Side-chain substitutions in a minibinder against a nucleotidyl transferase domain

The target was a polymerase nucleotidyl transferase domain-containing protein from Pseudomonadota: MTNRSDHTSPTKPGVIDVDRIARDIINATVAAVAPERIVLFGSRARGDAGPDSDLDLLVVSRDSFTPQRTRQGELRRIRQALRAFRLPVDVLLYSSDEIDAWRQSPNHVIARSLREGITVYERS

The starting binder had 83 residues: MKRRRRRSKELVLYVKEKDGKIHAEFMLYERRDGIRIGLPLANMTLTPEELEKFVKKYGLKLIKVEIKNGVTYKTYYKPLEEE

The two are predicted to dock like this:
């Protein structure tokens, strides 16, 4: 017996896995700022994305920003961690209390992200 | 020389209004090095006159209105000129 007729095999050998690139980006974001959770939203969460669509991330910080840990400083850390990736990334960074302040406002990007989004990382 | 990669910036104002009280968040979206960030520039409590002045000052255009449970939600928008 030398051959098998197995016609189900992985497709697209050598093609970079877009889901793997997205996971690597999420993991790099976690390493950079240790968030409470990350929500994927936008076209990739809705299921209407193409291969070059932005990766839209809502990054949630448990604690409010302070002079010792500013939003701009955390965004700089995220930006630096993500520079090596070729997939375009959209990043929103909000604290939990900022999320609560806007989650009921249907037009706000926070509410849209939560409504259409998929939690792709959550601190255990 | 061909095209250069452009920076894109956009201003967005999210507004909620109930019983004459207006709360707003003013956002800048900016792309740099393949990463677009949304940066809250201000969270404000405004009178209607202050909202009108703010919208005019920044050249914002009303793009969406929704009324739900007695609250009026508005979104204003302005794309900014690229380099």
């Amino acid at each position: 017996m030398t051959n098998r007729s197995d016609h189900t095999s992985p497709t697209k050998p050598g093609v970079i896995d877009v889901d793997r690139i997205a996971r690597d980006i999420i993991n790099a974001t976690v390493a950079a700022v240790a968030p409470e959770r990350i929500v994927l939203f936008g076209s990739r969460a809705r299921g209407d994305a193409g291969p070059d669509s932005d990766l839209d991330l809502l990054v949630v910080s448990r604690d409010s920003f302070t002079p010792q840990r500013t939003r701009q400083g955390e965004l700089r850390r995220i930006r630096q961690a993500l520079r090596a990736f070729r997939l375009p990334v959209d990043v929103l960074l909000y604290s939990s209390d900022e999320i609560d302040a806007w989650r009921q406002s249907p037009n706000h990007v926070i509410a849209r992200s939560l409504r259409e989004g998929i939690t792709v990382y959550e601190r255990s | 020389m061909k095209r250069r990669r452009r920076r894109s910036k956009e201003l967005v104002l999210y507004v909620k209004e109930k019983d004459g009280k207006i709360h707003a968040e003013f956002m800048l979206y900016e792309r740099r090095d393949g990463i677009r960030i949304g940066l809250p520039l201000a969270n404000m409590t405004l009178t209607p006159e202050e909202l009108e002045k703010f919208v005019k000052k920044y050249g914002l255009k009303l793009i969406k209105v929704e009324i739900k449970n007695g609250v009026t939600y508005k979104t204003y928008y302005k794309p900014l000129e690229e380099e």

The site centered on the target strand from Val89 to Leu92, which paired with the binder's third strand. Target helix residues Arg71, Gln72, Leu75, Arg79 and Leu82 flanked this pairing, while target Tyr94, Trp102 and the stretch from Gln104 to Val109 met the binder's sheet. All structures and binding outcomes in this document are computed predictions, not experimental measurements. Each design was made from, and compared with, the best so far, called the reference. Residues belong to the binder unless assigned to the target.

1. The first design carried Lys2→Ala/Tyr14→Trp/Lys74→Tyr. Tyr14 had rested against target Asn107, His108 and Val109, Lys74 had grazed target Asn107, and Lys2 had no lasting contact. The design scored below the reference. Trp14 also reached target Trp102 and Lys64 hydrogen-bonded to target Asn107, while Tyr74 made no steady contact. These changes did not explain the decline.

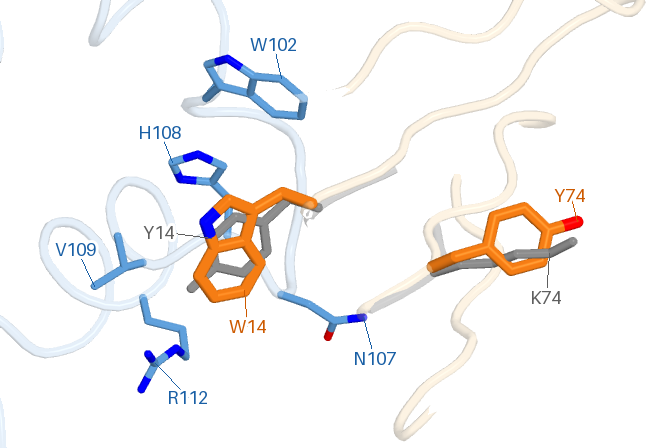
Tyr14→Trp/Lys74→Tyr near target Trp102 and Asn107, with old side chains gray, new ones orange and target residues blue. These views use one predicted model apiece and draw its polar contacts as dashes; the discussion ignores those that don't recur across predictions.

2. Gly38→Ile/Lys64→Phe replaced a glycine backbone-paired with target Val91 and a lysine that brushed target Asn107. The calculation strongly disfavored the pair. No reliable binding mode emerged, possibly because a side chain at position 38 crowded the paired strands.

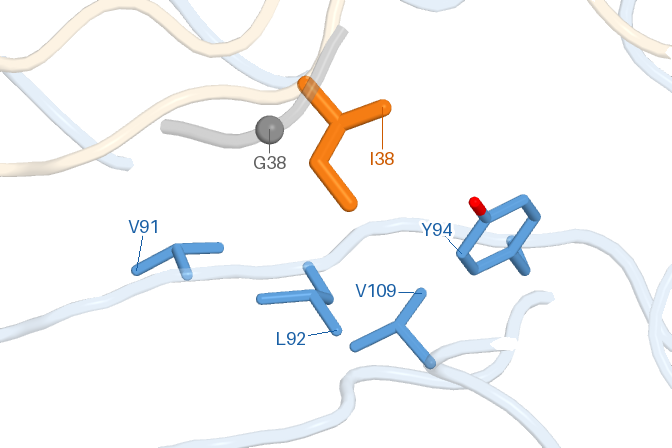
Gly38→Ile beside target Val91, Leu92 and Tyr94.

3. In Arg32→Glu/Leu39→Asn, the arginine had lain against the like-charged target Arg79, and the leucine against target Gln72. The predicted effect was about neutral. Glu32 kept a backbone hydrogen bond to target Arg79, and Asn39 only skimmed the helix. Relief of repulsion may have offset lost packing.

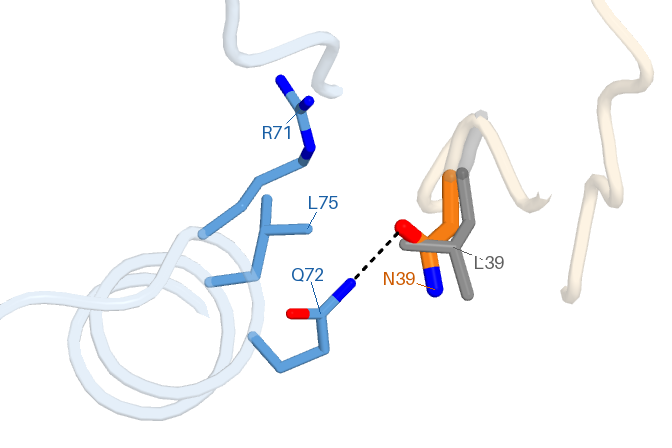
Leu39→Asn near target Arg71, Gln72 and Leu75.

4. Tyr14→Phe/Arg36→Ile altered the ring beside target His108 and a strand-pairing arginine salt-bridged to target Asp90. The design scored far below the reference. Its placement was uncertain; losing the salt bridge was a plausible cause, though the missing hydroxyl could have contributed.

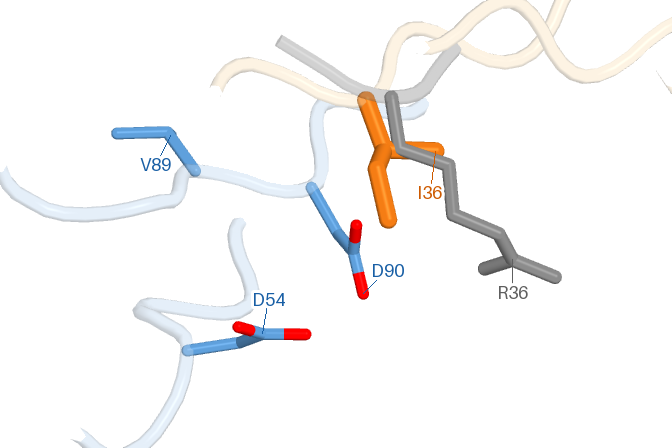
Arg36→Ile near target Asp54, Val89 and Asp90.

5. Next came Tyr14→Trp/Lys16→Arg/Asn43→Asp. Tyr14 had covered target Asn107 to Val109, Lys16 and Asn43 had met target Trp102, and Lys16 had also bonded to the backbone of target Ala101. The modelled interaction got stronger, and this became the reference. Trp14 added a hydrogen bond to the backbone of target Asn107, Arg16 added one to target Ser105, and Asp43 kept the bond to target Trp102, although Tyr73 lost its bond to target Gln104. The indole and guanidinium donors probably suited this loop, but Trp14 had not sufficed in design 1.

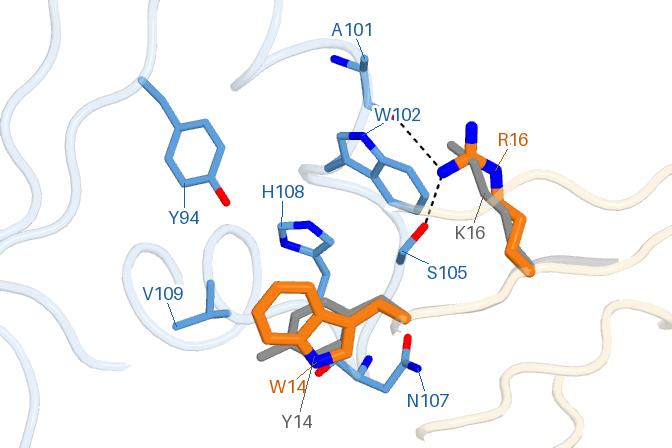
Tyr14→Trp/Lys16→Arg near target Trp102, Ser105 and Asn107.

6. Trp14→Leu/Arg36→Asn exchanged the indole at target Asn107 and the charged partner of target Asp90. The predicted effect was strongly negative. Leu14 scarcely reached the loop, and Arg16 lost target Ala101 and Trp102. Asn36 preserved the strand pairing but offered target Asp90 only a neutral hydrogen bond, so lost bulk and charge may both have mattered.

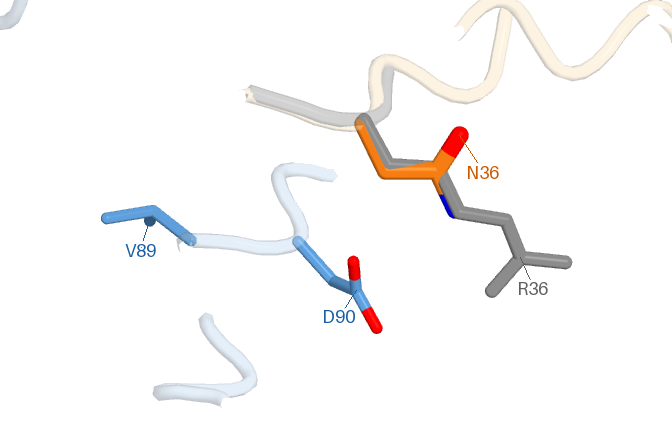
Arg36→Asn beside target Val89 and Asp90.

7. Arg16→Gln/Tyr73→Gln involved an arginine contacting target Ala101, Trp102 and Ser105, and a ring lying over target Ser105 to Asn107. It was predicted to be very harmful. No dependable complex resulted, perhaps because glutamine supplied neither arginine's reach nor tyrosine's flat surface.

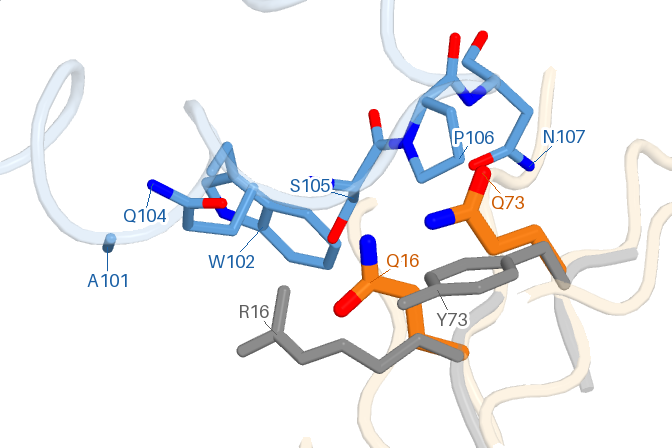
Arg16→Gln/Tyr73→Gln, overlaid on the reference pose, near target Trp102 and Pro106.

8. Before Glu30→Ser/Ile37→Leu/Gly38→Glu, Glu30 had no steady partner, Ile37 touched target Leu75 and Arg79, and Gly38 paired with target Val91. The variant scored far below the reference and could not be placed reliably. As in design 2, crowding at position 38 was a likely cause.

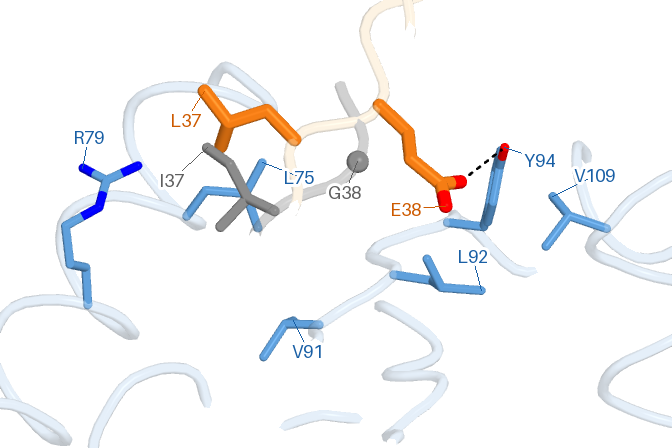
Ile37→Leu/Gly38→Glu near target Leu75, Val91 and Leu92.

9. Arg31→Trp/Arg32→Leu/Lys74→Asn replaced three basic residues. Arg31 had bridged target Asp54 and Asp90, Arg32 had neighbored target Arg79, and the Lys74 backbone had bonded to target Asn107. The combination was heavily disfavored by the calculation. Its geometry was unresolved, with the loss of Arg31's salt bridges the main suspect.

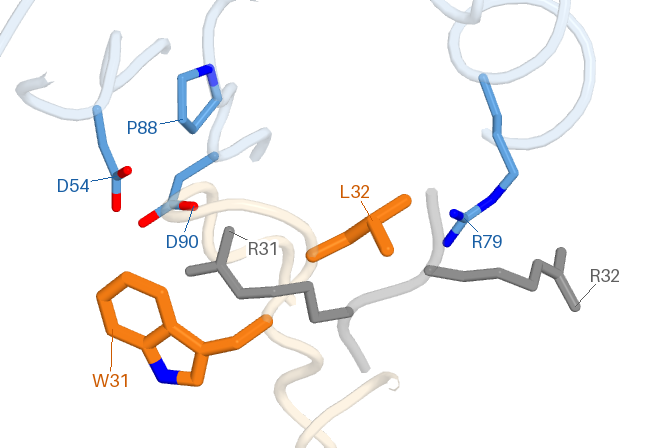
Arg31→Trp/Arg32→Leu, overlaid on the reference pose, near target Asp54, Arg79 and Asp90.

10. Met27→Ile/Asp43→Thr changed a light contact with target Leu92 and Tyr94 and a hydrogen bond to target Trp102. The predicted effect was large and negative, and no trustworthy arrangement appeared. Threonine may have missed the target indole, or branched isoleucine may have fitted poorly.

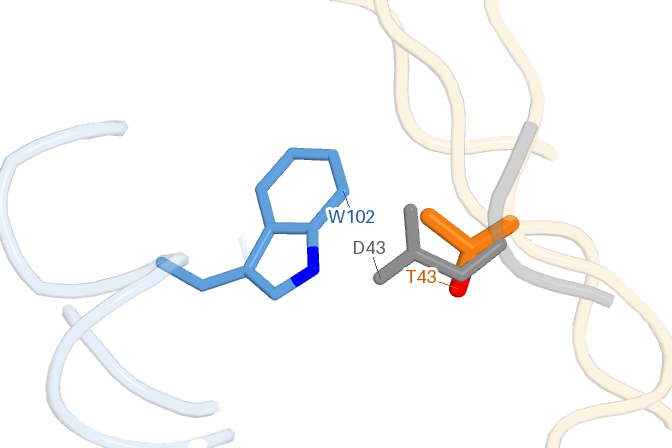
Asp43→Thr beside target Trp102.

11. In Glu25→Tyr/Ile37→Pro, the glutamate had hydrogen-bonded to target Tyr94 and His108, and the isoleucine had leaned on target Leu75 and Arg79. This design scored far below the reference, without a credible binding mode. Proline, which lacks an amide hydrogen, probably distorted the pairing strand, and tyrosine was unlikely to reproduce the carboxylate's bonds.

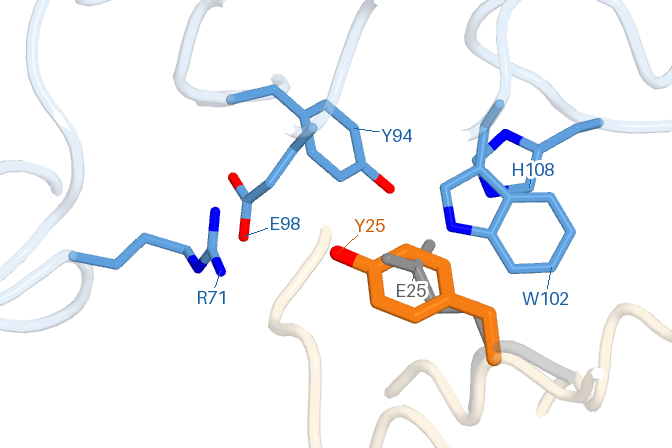
Glu25→Tyr, overlaid on the reference pose, near target Tyr94 and His108.

12. Glu30→Asp/Asp43→Asn/Tyr73→Asn altered, respectively, an unengaged residue, a partner of target Trp102 and the ring over target Ser105 to Asn107. The modelled interaction got weaker. Asn43 kept its bond, and the Asp30 and Asn73 backbones gained bonds, but Trp14 and Lys74 lost theirs to target Asn107. The smaller Asn73 no longer touched target Ser105 and may have supported the loop less well.

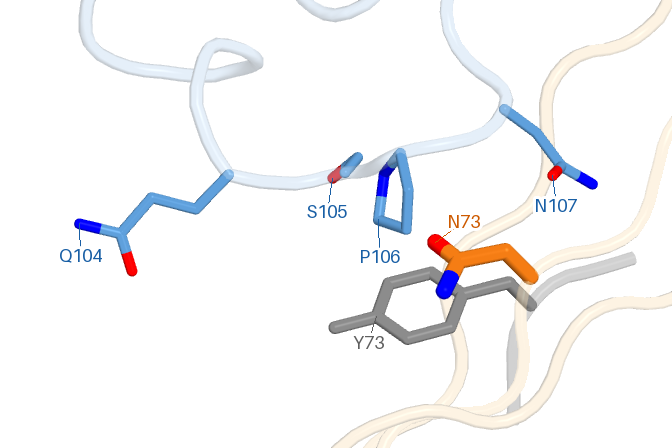
Tyr73→Asn beside target Ser105, Pro106 and Asn107.

13. Arg32→Tyr/Pro40→Leu replaced a charge near target Arg79 and a proline nestled against target Arg71 and Tyr94. The calculation strongly disfavored it and left the complex ill defined. Leucine may have been too large for the proline's niche.

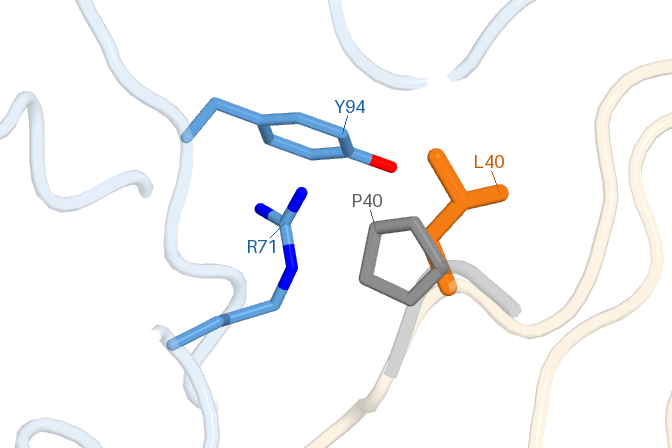
Pro40→Leu near target Arg71 and Tyr94.

14. Gly34→Ile/Lys74→His concerned residues whose backbones bonded to target Val89 and Asn107, respectively. The modelled interaction became much weaker. Ile34 kept its bond and added packing against target Arg86, Leu87 and Pro88, while His74 lost contact. That loss, or strain in the binder's loop without glycine, may have outweighed the added packing.

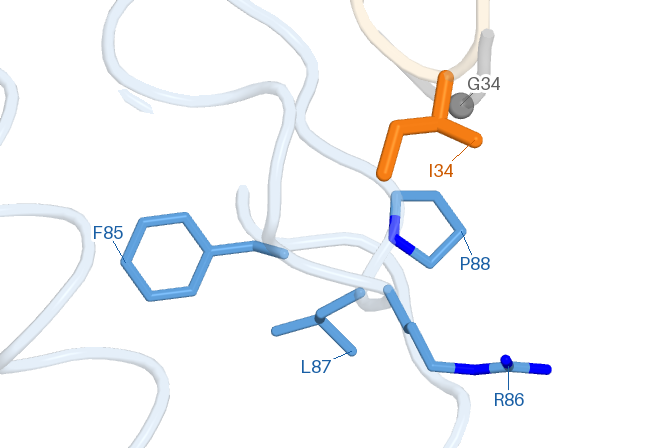
Gly34→Ile beside target Arg86, Leu87 and Pro88.

15. With Ile63→Val/Lys74→Arg, the only prior contact was the Lys74 backbone bond to target Asn107. The pair was predicted to be harmless, scoring about level with the reference. Arg74 retained the bond and Val63 stayed off the target, consistent with conservative exchanges.

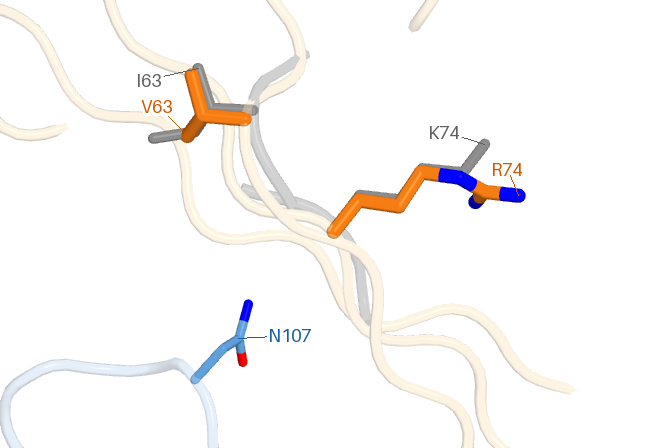
Ile63→Val/Lys74→Arg with target Asn107.

16. Ile37→Leu/Pro79→Leu changed the third-strand residue facing target Leu75 and Arg79, plus a binder proline outside the interface. The design scored above the reference and replaced it. Leu37 kept both contacts and added target Val91, while Leu79 had no lasting contact with the target. Leucine's shape probably filled this hydrophobic patch better, although neither substitution was tested alone.

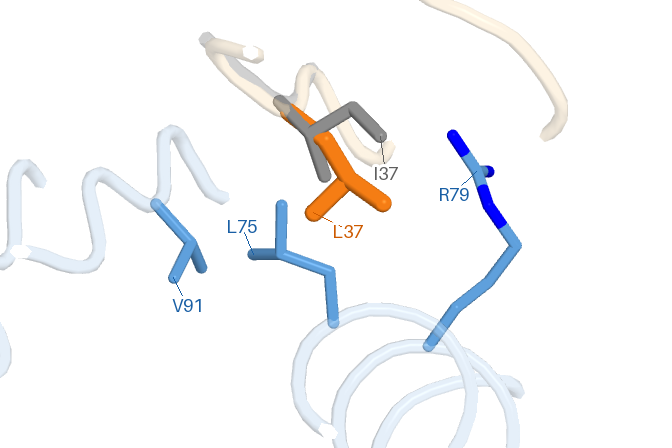
Ile37→Leu among target Leu75, Arg79 and Val91.

17. Glu25→Arg/Glu66→Tyr replaced the carboxylate bonded to target Tyr94 and His108, and another that brushed target Pro106 and Asn107. The predicted effect was strongly negative, with no reliable placement. Together with design 11, this suggested that position 25 needed a modestly sized hydrogen-bond acceptor.

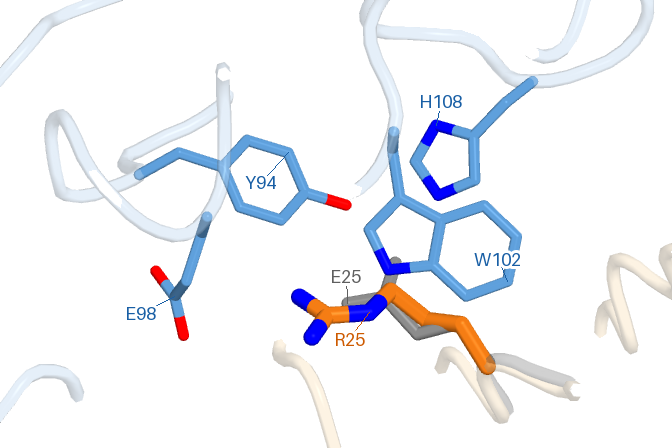
Glu25→Arg, overlaid on the reference pose, near target Tyr94, Trp102 and His108.

18. Lys2→Asn/Arg3→Met altered two N-terminal residues without lasting target contacts. The calculation was indifferent, presumably because the new residues also stayed unengaged.

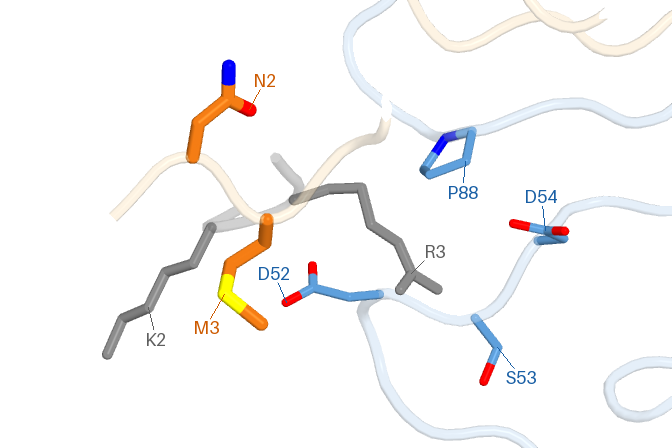
Lys2→Asn/Arg3→Met with target Asp52, Ser53 and Asp54.

Design 16 was the best overall, scoring above the start with a confidently modelled interface. It carried Tyr14→Trp/Lys16→Arg/Ile37→Leu/Asn43→Asp/Pro79→Leu: MKRRRRRSKELVLWVREKDGKIHAEFMLYERRDGIRLGLPLADMTLTPEELEKFVKKYGLKLIKVEIKNGVTYKTYYKLLEEE

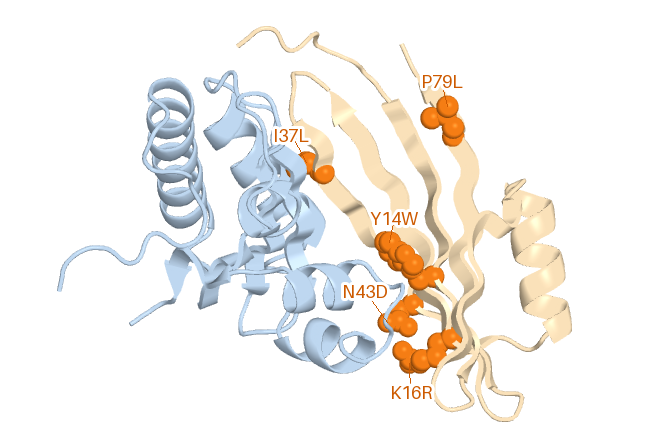
The final complex, with the target pale blue, the binder pale orange and side chains differing from the start as orange spheres.

The predictions favored backbone pairing of Gly34, Arg36 and Gly38 with target Val89 and Val91, supported by hydrophobic Leu37, compact Pro40, and the positive charges of Arg31 and Arg36 opposite target Asp54 and Asp90. Around target Tyr94, Trp102 and the following loop, they favored aromatic rings at binder positions 14 and 73, a long cationic donor at 16, and acceptors at 25 and 43. Designs that enlarged either glycine, put proline at 37, removed the salt bridges or Glu25, or traded the rings for smaller side chains were disfavored. Because substitutions always came in groups, each of these preferences remained an inference.